Target, an RNA-binding protein from a Lachnospiraceae bacterium (possibly one domain of it): MKGEFAGSVSGHDKGRIYVIIEEHEDSVMLCDGKHRTLDRLKKKNRKHVQIVKRHIFNEVIIEKLSGGEEVTDEEIKRAIRLYCRERGNDSILKGDRTGSN

Starting antibody Fv: VH: QVQLVQSGAEVKKPGASVKVSCKASGYDLLDDVMNWVRQAPGQGLEWMGWIAALYDIANYAQKVQGRVTMTADTSTSTAYMDLRSLRSDDTAVYYCARLNFYFDEDDDDDMDVWGQGTTVTVSS VL: DIVMTQTPLSLSVTPGQPASISCKSSQSLEDFVFQMRLYWYLQKPGQPPQLLIYEASNRYSGVPDRFSGSGSGTDFTLKISRVEAEDVGIYYCMQAVQRPLTFGQGTKVEIK

Modelled complex:
């Protein structure tokens, strides 16, 4: 849950993609590395986001957040940008790596 | 200012290979995906694939799968598209492009940028 | 693959008159956050394509307001309220909701 991508489905920021920094029972604390930086998280109700469960472009962020390592706004911005280029297709993970075969 | 500058025109025979370069300036190749799009003479645009240099991941269009390799050299800020086993219907202008589909009006880094194109002619 | 169908494929326009281009997709272009992943490009003679409209209806930076996009789901339209000489070229719609990215056939716009 921490480090997963979340898309806003309501409000003035509908369609915007974030990374989940903190998870609470009814809400999530969000960062996109530009409008909502790590020092100015956005709170949204869980009902108002769609969560992307697994993606290669946020694996490092998930690992850092679970391990207590610092993440930067630049890392979050980059992860969101790369995810947005992929267009929501989860099948692109390990099978398409140029050096993995 | 973001720029993509491609290598010069190539003339090749059927069965040969071509490697087109795309030098990026004004941003870090690790920060985005590089797409490749081609256009045969008098025809429309055809997406060939993309590479995410940060993760060394590429995705290729089915029509060129098995004949194309996309790579990036971050030390020279250059992306490459290598197309093998050339056929006459591979004659086209080849573009590299930074296709940004998430535009944030408050973010000057969100740009759609294309290279100038590289003409590849495959003839006997 | 998502098939993108443009009509008309060719359009001759008197300067100052409006133009309208249709783009239809074989399936919905709505993404998981309800945004339309439909984009319009202009390729002027001898140039690479340039983005005009993103997410069906938003003008890209520097694009004149005589260009407007509309539509949702599978049906989209690009309108030019008054065609100028600099608008000559081939217009493409493109979807970015899934791979492979696919383009329409193109609509050639000429001045008459």
């Amino acid at each position: 849950m921490k480090g997963e991508f979340a898309g806003s489905v309501s409000g003035h920021d509908k369609g915007r993609i974030y990374v989940i920094i903190e998870e609470h029972e009814d809400s999530v604390m969000l960062c996109d590395g530009k409008h909502r930086t790590l020092d100015r998280l956005k709170k949204k109700n869980r009902k108002h986001v769609q969560i992307v469960k697994r993606h290669i472009f946020n694996e490092v962020i998930i690992e850092k957040l679970s391990g207590g390592e610092e993440v930067t706004d630049e890392e979050i911005k980059r992860a969101i940008r790369l995810y947005c280029r992929e267009r929501g297709n989860d099948s692109i993970l390990k099978g398409d790596r140029t050096g993995s075969n | 200012q973001v720029q993509l500058v491609q290598s010069g025109a190539e003339v090749k025979k059927p069965g040969a290979s071509v490697k087109v370069s795309c030098k990026a300036s004004g941003y870090d190749l690790l920060d985005d995906v590089m797409n490749w799009v081609r256009q045969a003479p008098g025809q429309g645009l055809e997406w060939m694939g993309w590479i995410a240099a940060l993760y060394d991941i590429a995705n290729y269009a089915q029509k060129v799968q098995g004949r194309v390799t996309m790579t990036a050299d971050t030390s020279t800020s250059t992306a490459y598209m290598d197309l093998r086993s050339l056929r006459s219907d591979d004659t086209a202008v080849y573009y590299c492009a930074r296709l940004n589909f998430y535009f944030d009006e408050d973010d000057d880094d969100d740009m759609d940028v294309w290279g100038q194109g590289t003409t590849v002619t495959v003839s006997s | 693959d998502i098939v993108m169908t443009q009509t008309p494929l060719s359009l001759s326009v008197t300067p100052g008159q409006p133009a309208s281009i249709s783009c239809k997709s074989s399936q919905s272009l709505e993404d998981f956050v309800f945004q339309m992943r439909l984009y319009w490009y202009l390729q002027k003679p001898g140039q690479p394509p340039q983005l005009l409209i993103y997410e069906a209806s938003n003008r890209y930076s520097g694009v004149p307001d005589r260009f407007s996009g509309s539509g949702s789901g599978t049906d989209f339209t690009l309108k030019i309220s008054r065609v100028e000489a600099e608008d000559v070229g081939i217009y493409y719609c493109m979807q970015a909701v899934q791979r492979p990215l696919t383009f329409g056939q193109g609509t050639k716009v000429e001045i008459k």

The site combines a helical stretch of the target, including R78, R81, L82, C84, R85 and E86, with nearby strands and loops. The heavy chain meets this helix and target K34, H35 and F57, bringing several aspartates to a largely basic surface. Light-chain CDR-L1 lies against target G7, V9, K14, G15, I17, Q50 and V52. Numbering runs sequentially along each chain. All structures and binding outcomes here are computed, not measured.

Is the interaction with the target likely to be reinforced by light-chain V33I?

Result: No, it is likely left as is, and the starting design stays. This CDR-L1 valine rests on target G7 and G15. The slightly longer isoleucine also reaches V9, with no evident benefit.

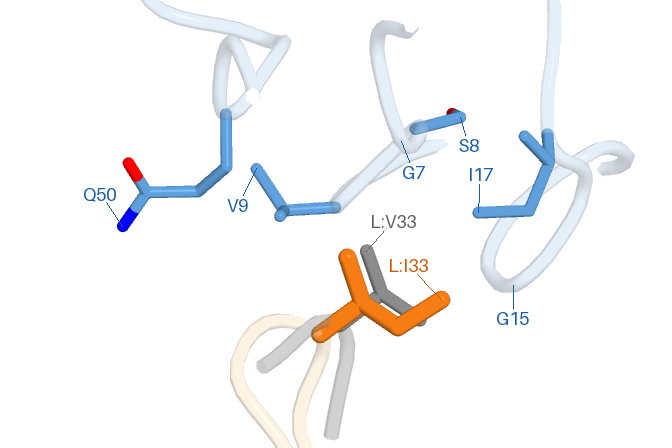
Light-chain V33I near target G7, V9 and G15, with the old side chain gray, the new one orange and target residues blue. Throughout, dashed lines are the polar contacts of just the one model drawn; the discussion ignores those that don't recur across predictions.

Is predicted binding stronger or weaker with heavy-chain L99F?

Result: Weaker, so the leucine stays. It sits in CDR-H3 and only grazes target R85, yet with phenylalanine the complex cannot be modelled reliably. The ring may disturb the loop's own packing.

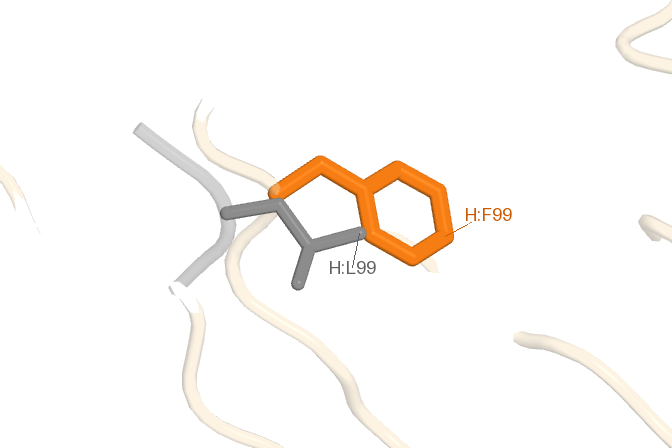
Heavy-chain L99F, with no target residue near enough to draw.

Does heavy-chain N100G/D110Y with light-chain F32L/R99T undermine what the best design so far does well?

Result: Yes, predicted binding falls sharply, and the variant is dropped. Heavy-chain N100 hydrogen-bonds to target R85, while D110 lies at the fringe. Light-chain F32 covers target G7, I17, Q50 and V52, and R99 leans on N89 and I92. The variant has no dependable pose, and no single substitution can be blamed.

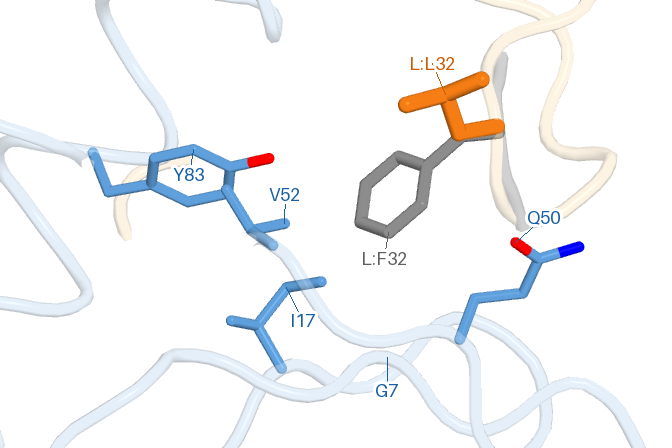
Light-chain F32L, overlaid on the earlier design's pose, near target I17, Q50 and V52.

Is light-chain R99N likely to reinforce the interaction?

Result: No, it likely changes little, and arginine is retained. The shorter asparagine in CDR-L3 gives up target N89 and I92 and just brushes E86 and G88, suggesting that the lost contacts contribute little.

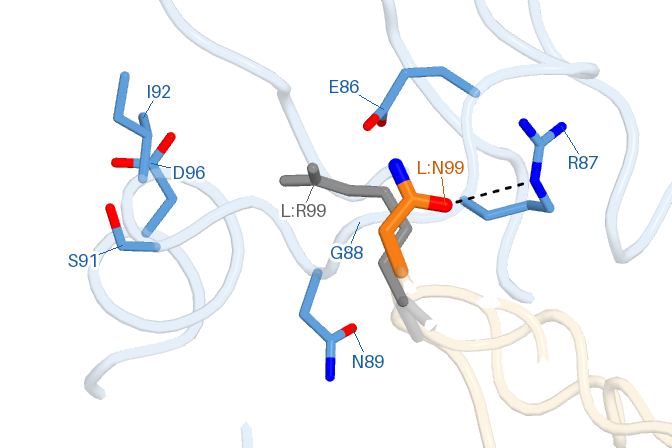
Light-chain R99N near target E86, G88, N89 and I92.

Which word fits the modelled binding of heavy-chain N100Y, stronger or weaker?

Result: Weaker, and it is set aside. The CDR-H3 asparagine both lies against target R85 and hydrogen-bonds to it. Tyrosine yields no trustworthy pose, so a compact polar side chain probably suits this spot.

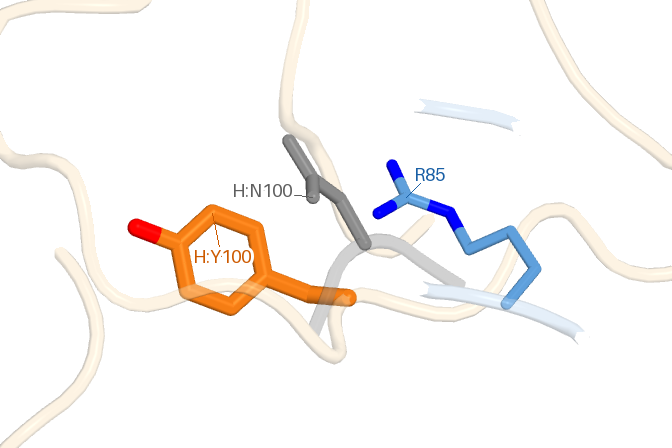
Heavy-chain N100Y beside target R85.

Does heavy-chain I57V/L99Y/D106N with light-chain V33W undermine the existing interface?

Result: Yes, binding is predicted to weaken, and the starting design remains. Heavy-chain I57 contacts target I56, L99 skims R85 and D106 hydrogen-bonds to H35; light-chain V33 rests on target G7 and G15. The variant's placement is uncertain. A ring at heavy-chain 99 is again suspect, though any of the substitutions could contribute.

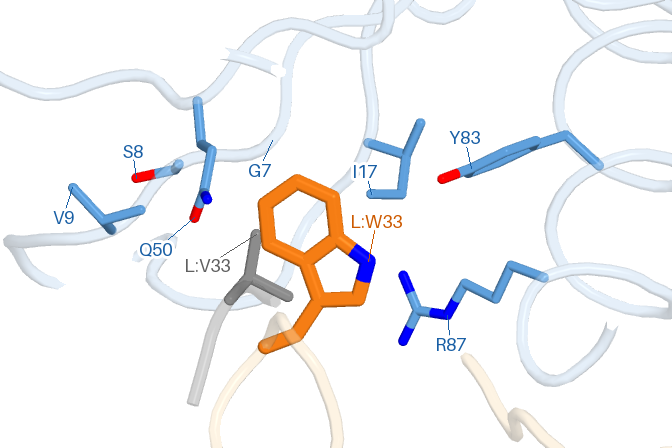
Light-chain V33W near target G7, V9 and I17.

Is the interaction likely to be reinforced by heavy-chain V33L/L54I with light-chain V33I/R37Q?

Result: Yes, likely reinforced, and this becomes the best design so far. In CDR-H1, heavy-chain L33 extends beyond target R85 to F57, L82 and E86, while I54 in CDR-H2 keeps R78 but releases L82. Light-chain I33 adds target I17 and Q50. Light-chain R37 puts a positive charge beside target R87, whereas neutral Q37 hydrogen-bonds to it. Heavy-chain W50 also gains a hydrogen bond to the target E86 backbone. Fuller packing and less repulsion are plausible causes, but the credit belongs to the set.

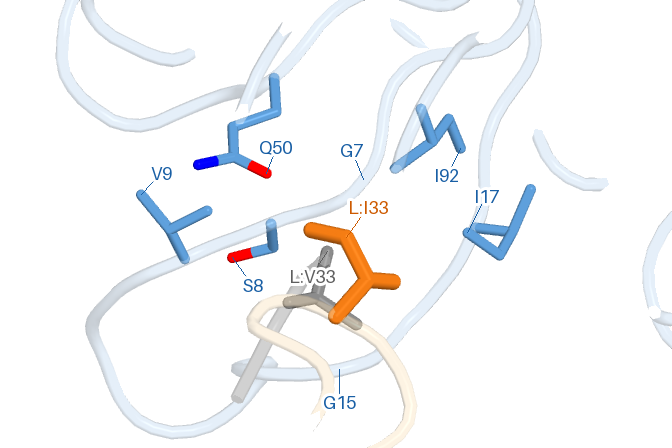
Light-chain V33I near target G7, G15, I17 and Q50.

Is predicted binding stronger or weaker with heavy-chain L33V/I57V/M111V and light-chain F34G?

Result: Weaker, so none is kept. Heavy-chain V33 retreats to target R85 alone, V57 still only grazes I56, and V111 loses methionine's faint touch on R85. Light-chain G34 lacks the ring that covers target I17, Y83, C84 and R87. The pose shifts and heavy-chain W50 loses its hydrogen bond. Removing so much nonpolar surface probably loosens the fit.

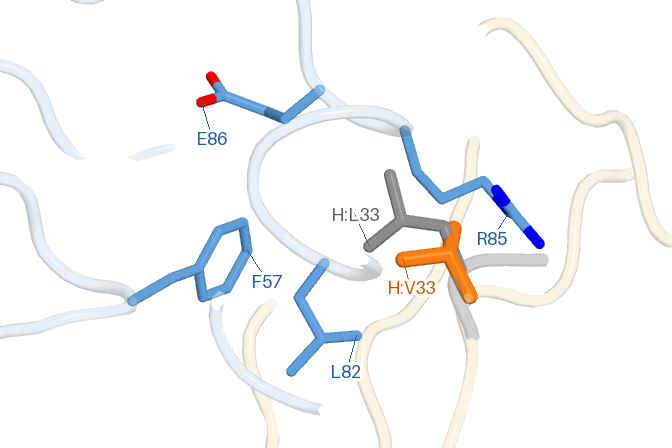
Heavy-chain L33V near target F57, L82, R85 and E86.

Does light-chain Q35R undermine what the best design so far does well?

Result: No, it is predicted to build on it, and is carried forward. The CDR-L1 glutamine only skims target K14 and G15. Arginine settles against G15 and hydrogen-bonds to its backbone, while neighbouring binder residues trade some contacts. Its reach to a backbone carbonyl may explain why a positive residue helps on this basic target.

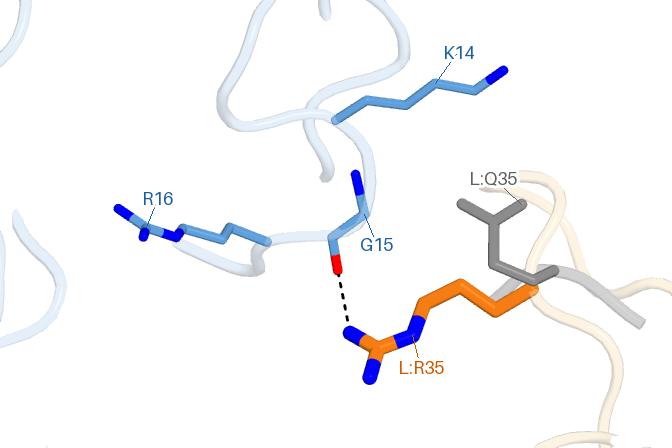
Light-chain Q35R beside target K14, G15 and R16.

Is heavy-chain A52I/D104A with light-chain F32W/R99Y likely to reinforce the interaction?

Result: No, it likely undermines it, and is dropped. Heavy-chain I52 adds target E86 to its F57 contact, and light-chain W32 adds target G7. However, heavy-chain A104 forfeits a salt bridge to target K34 and a hydrogen bond to H35. Light-chain R99 by now forms a salt bridge with target E86, which tyrosine cannot. The lost charge pairs may outweigh the added packing.

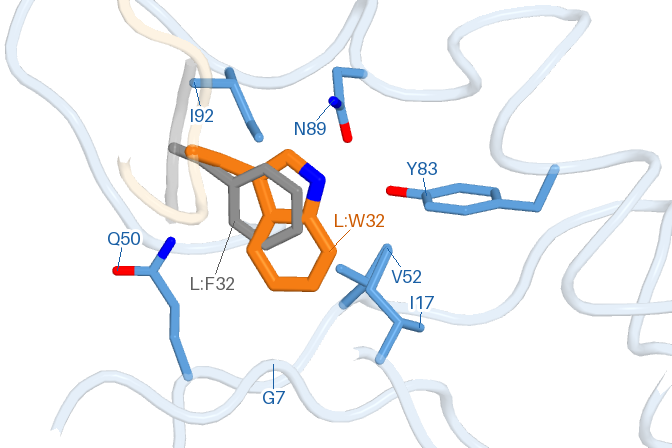
Light-chain F32W near target G7, I17, Q50, V52 and Y83.

Should we expect stronger or weaker binding from heavy-chain L99I?

Result: Weaker is the prediction, so leucine stays. Both side chains just brush target R85, so direct contacts do not explain the difference. Heavy-chain W50 loses its bond to the target E86 backbone, suggesting that side-chain shape here affects the surrounding structure.

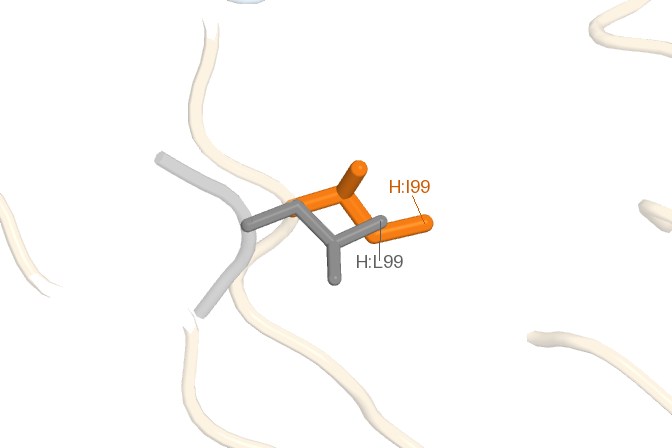
Heavy-chain L99I, with no target residue within drawing range.

Does heavy-chain Y102A undermine the interface built so far?

Result: Yes, predicted binding drops steeply, and tyrosine is retained. This CDR-H3 ring spans target I17 and C84, while alanine reaches only C84. Hydrogen bonds from heavy-chain W50 to target E86 and from heavy-chain D104 to target H35 also vanish, so the ring probably anchors more than its immediate surroundings.

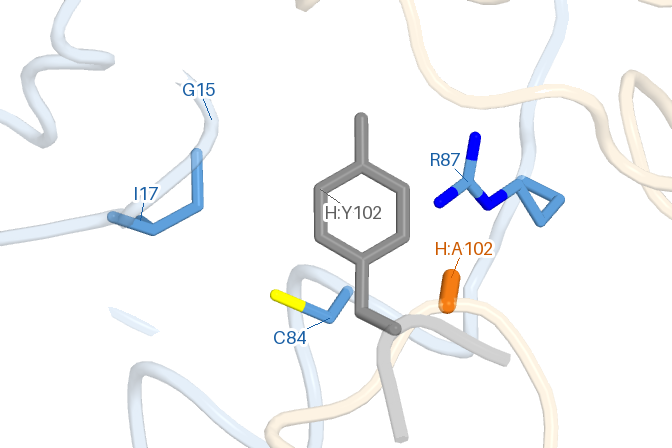
Heavy-chain Y102A near target I17 and C84.

Is the interaction likely to be reinforced by light-chain V97L?

Result: Yes, likely reinforced, giving a new best design so far. Both residues make only glancing contact with target R87 from CDR-L3, and heavy-chain I57 loses its packing against target I56. The contacts do not explain the gain.

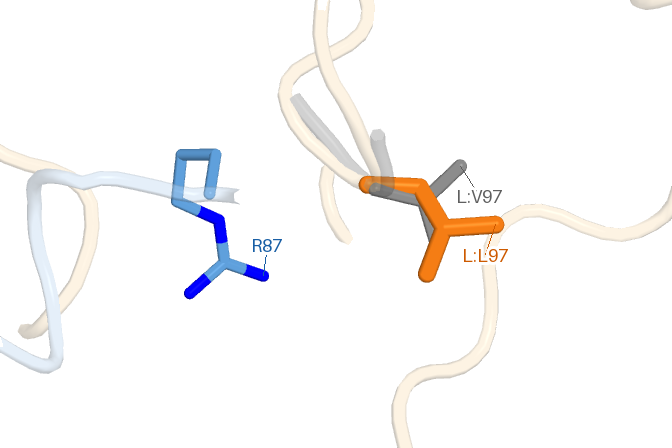
Light-chain V97L near target R87.

Is modelled binding stronger or weaker with heavy-chain E105R and light-chain A96W/Q98W/R99D?

Result: Much weaker, and the variant is discarded. Heavy-chain E105 and light-chain Q98 are peripheral, but light-chain A96 and R99 hydrogen-bond through their backbones to target R87, and R99 pairs with E86. No reliable pose emerges. The tryptophans may crowd CDR-L3 and the aspartate may repel target E86, though neither effect is isolated.

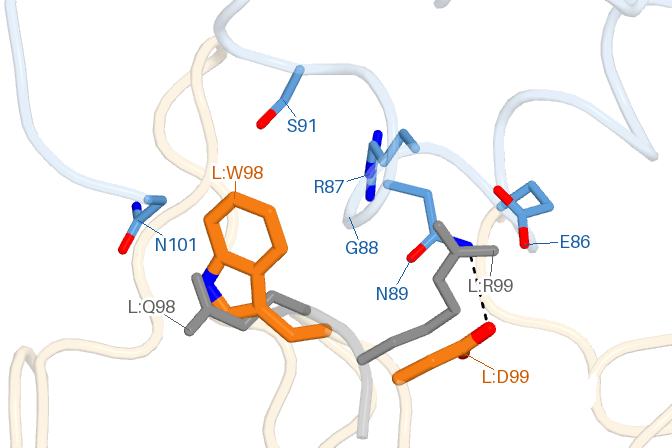
Light-chain Q98W/R99D near target E86, R87, G88 and N89.

Does heavy-chain D32M/L33Y/L99Y/D104N undermine what the best design so far does well?

Result: Yes, it is predicted to do so severely, and is not kept. The substitutions remove the charges that pair heavy-chain D32 with target R85 and D104 with K34. They also put rings at heavy-chain 33, against the target helix, and at the sensitive position 99. Without a credible pose, their separate effects are unknown.

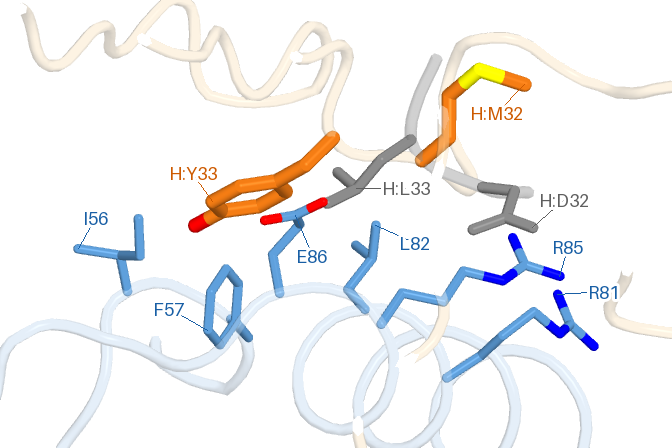
Heavy-chain D32M/L33Y near target R81, L82, R85 and E86.

Is heavy-chain A52S likely to reinforce the interaction?

Result: No, it is likely left as is, and alanine stays. Either small CDR-H2 side chain rests against target F57, and the added hydroxyl brings no apparent advantage.

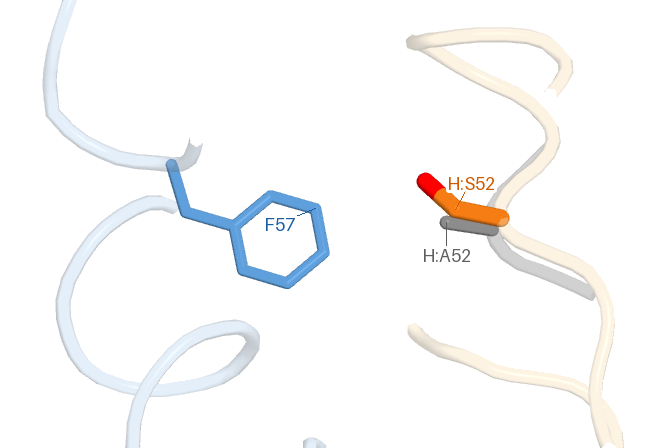
Heavy-chain A52S beside target F57.

The best design overall carries heavy-chain V33L/L54I and light-chain V33I/Q35R/R37Q/V97L. It is predicted to bind far better than the start, with a confidently modelled interface.

Final sequence: VH: QVQLVQSGAEVKKPGASVKVSCKASGYDLLDDLMNWVRQAPGQGLEWMGWIAAIYDIANYAQKVQGRVTMTADTSTSTAYMDLRSLRSDDTAVYYCARLNFYFDEDDDDDMDVWGQGTTVTVSS VL: DIVMTQTPLSLSVTPGQPASISCKSSQSLEDFIFRMQLYWYLQKPGQPPQLLIYEASNRYSGVPDRFSGSGSGTDFTLKISRVEAEDVGIYYCMQALQRPLTFGQGTKVEIK

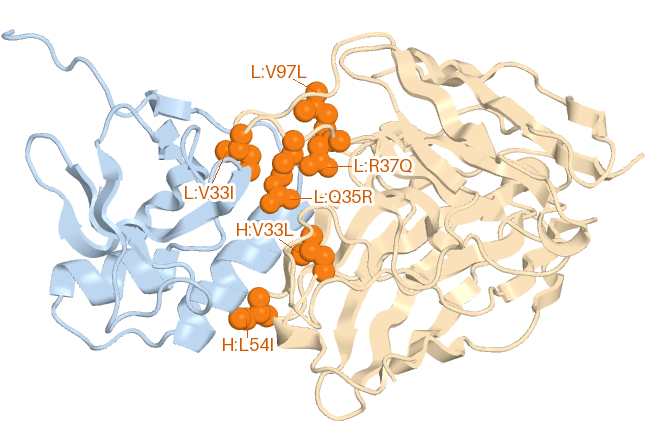
The final complex, with the target pale blue, the binder pale orange and side chains that differ from the start as orange spheres.

The predictions favor a binder that meets this target's basic residues with acidic ones: heavy-chain D31, D32 and D109 against target R78, R85 and R81, and heavy-chain D104 and D107 against target K34. They also favor close packing, with heavy-chain L33 on the helix, W50 on target F57 and E86, and light-chain F32 and I33 around target I17. The clearest individual preferences are in the heavy chain: the large Y102 ring between target I17 and C84, compact polar N100 at target R85, and leucine at 99.

In the light chain, the favored design has neutral Q37 and acidic D31 beside target R87, and leucine at 97 for reasons that remain unclear. Its arginines have specific partners, R35 at the target G15 backbone and R99 at target E86. The predictions argue against shrinking heavy-chain Y102 and against rings at heavy-chain 99 or 100. Less firmly, since those substitutions come in groups, they discourage removing salt bridges, stripping the ring from light-chain F34 or crowding CDR-L3.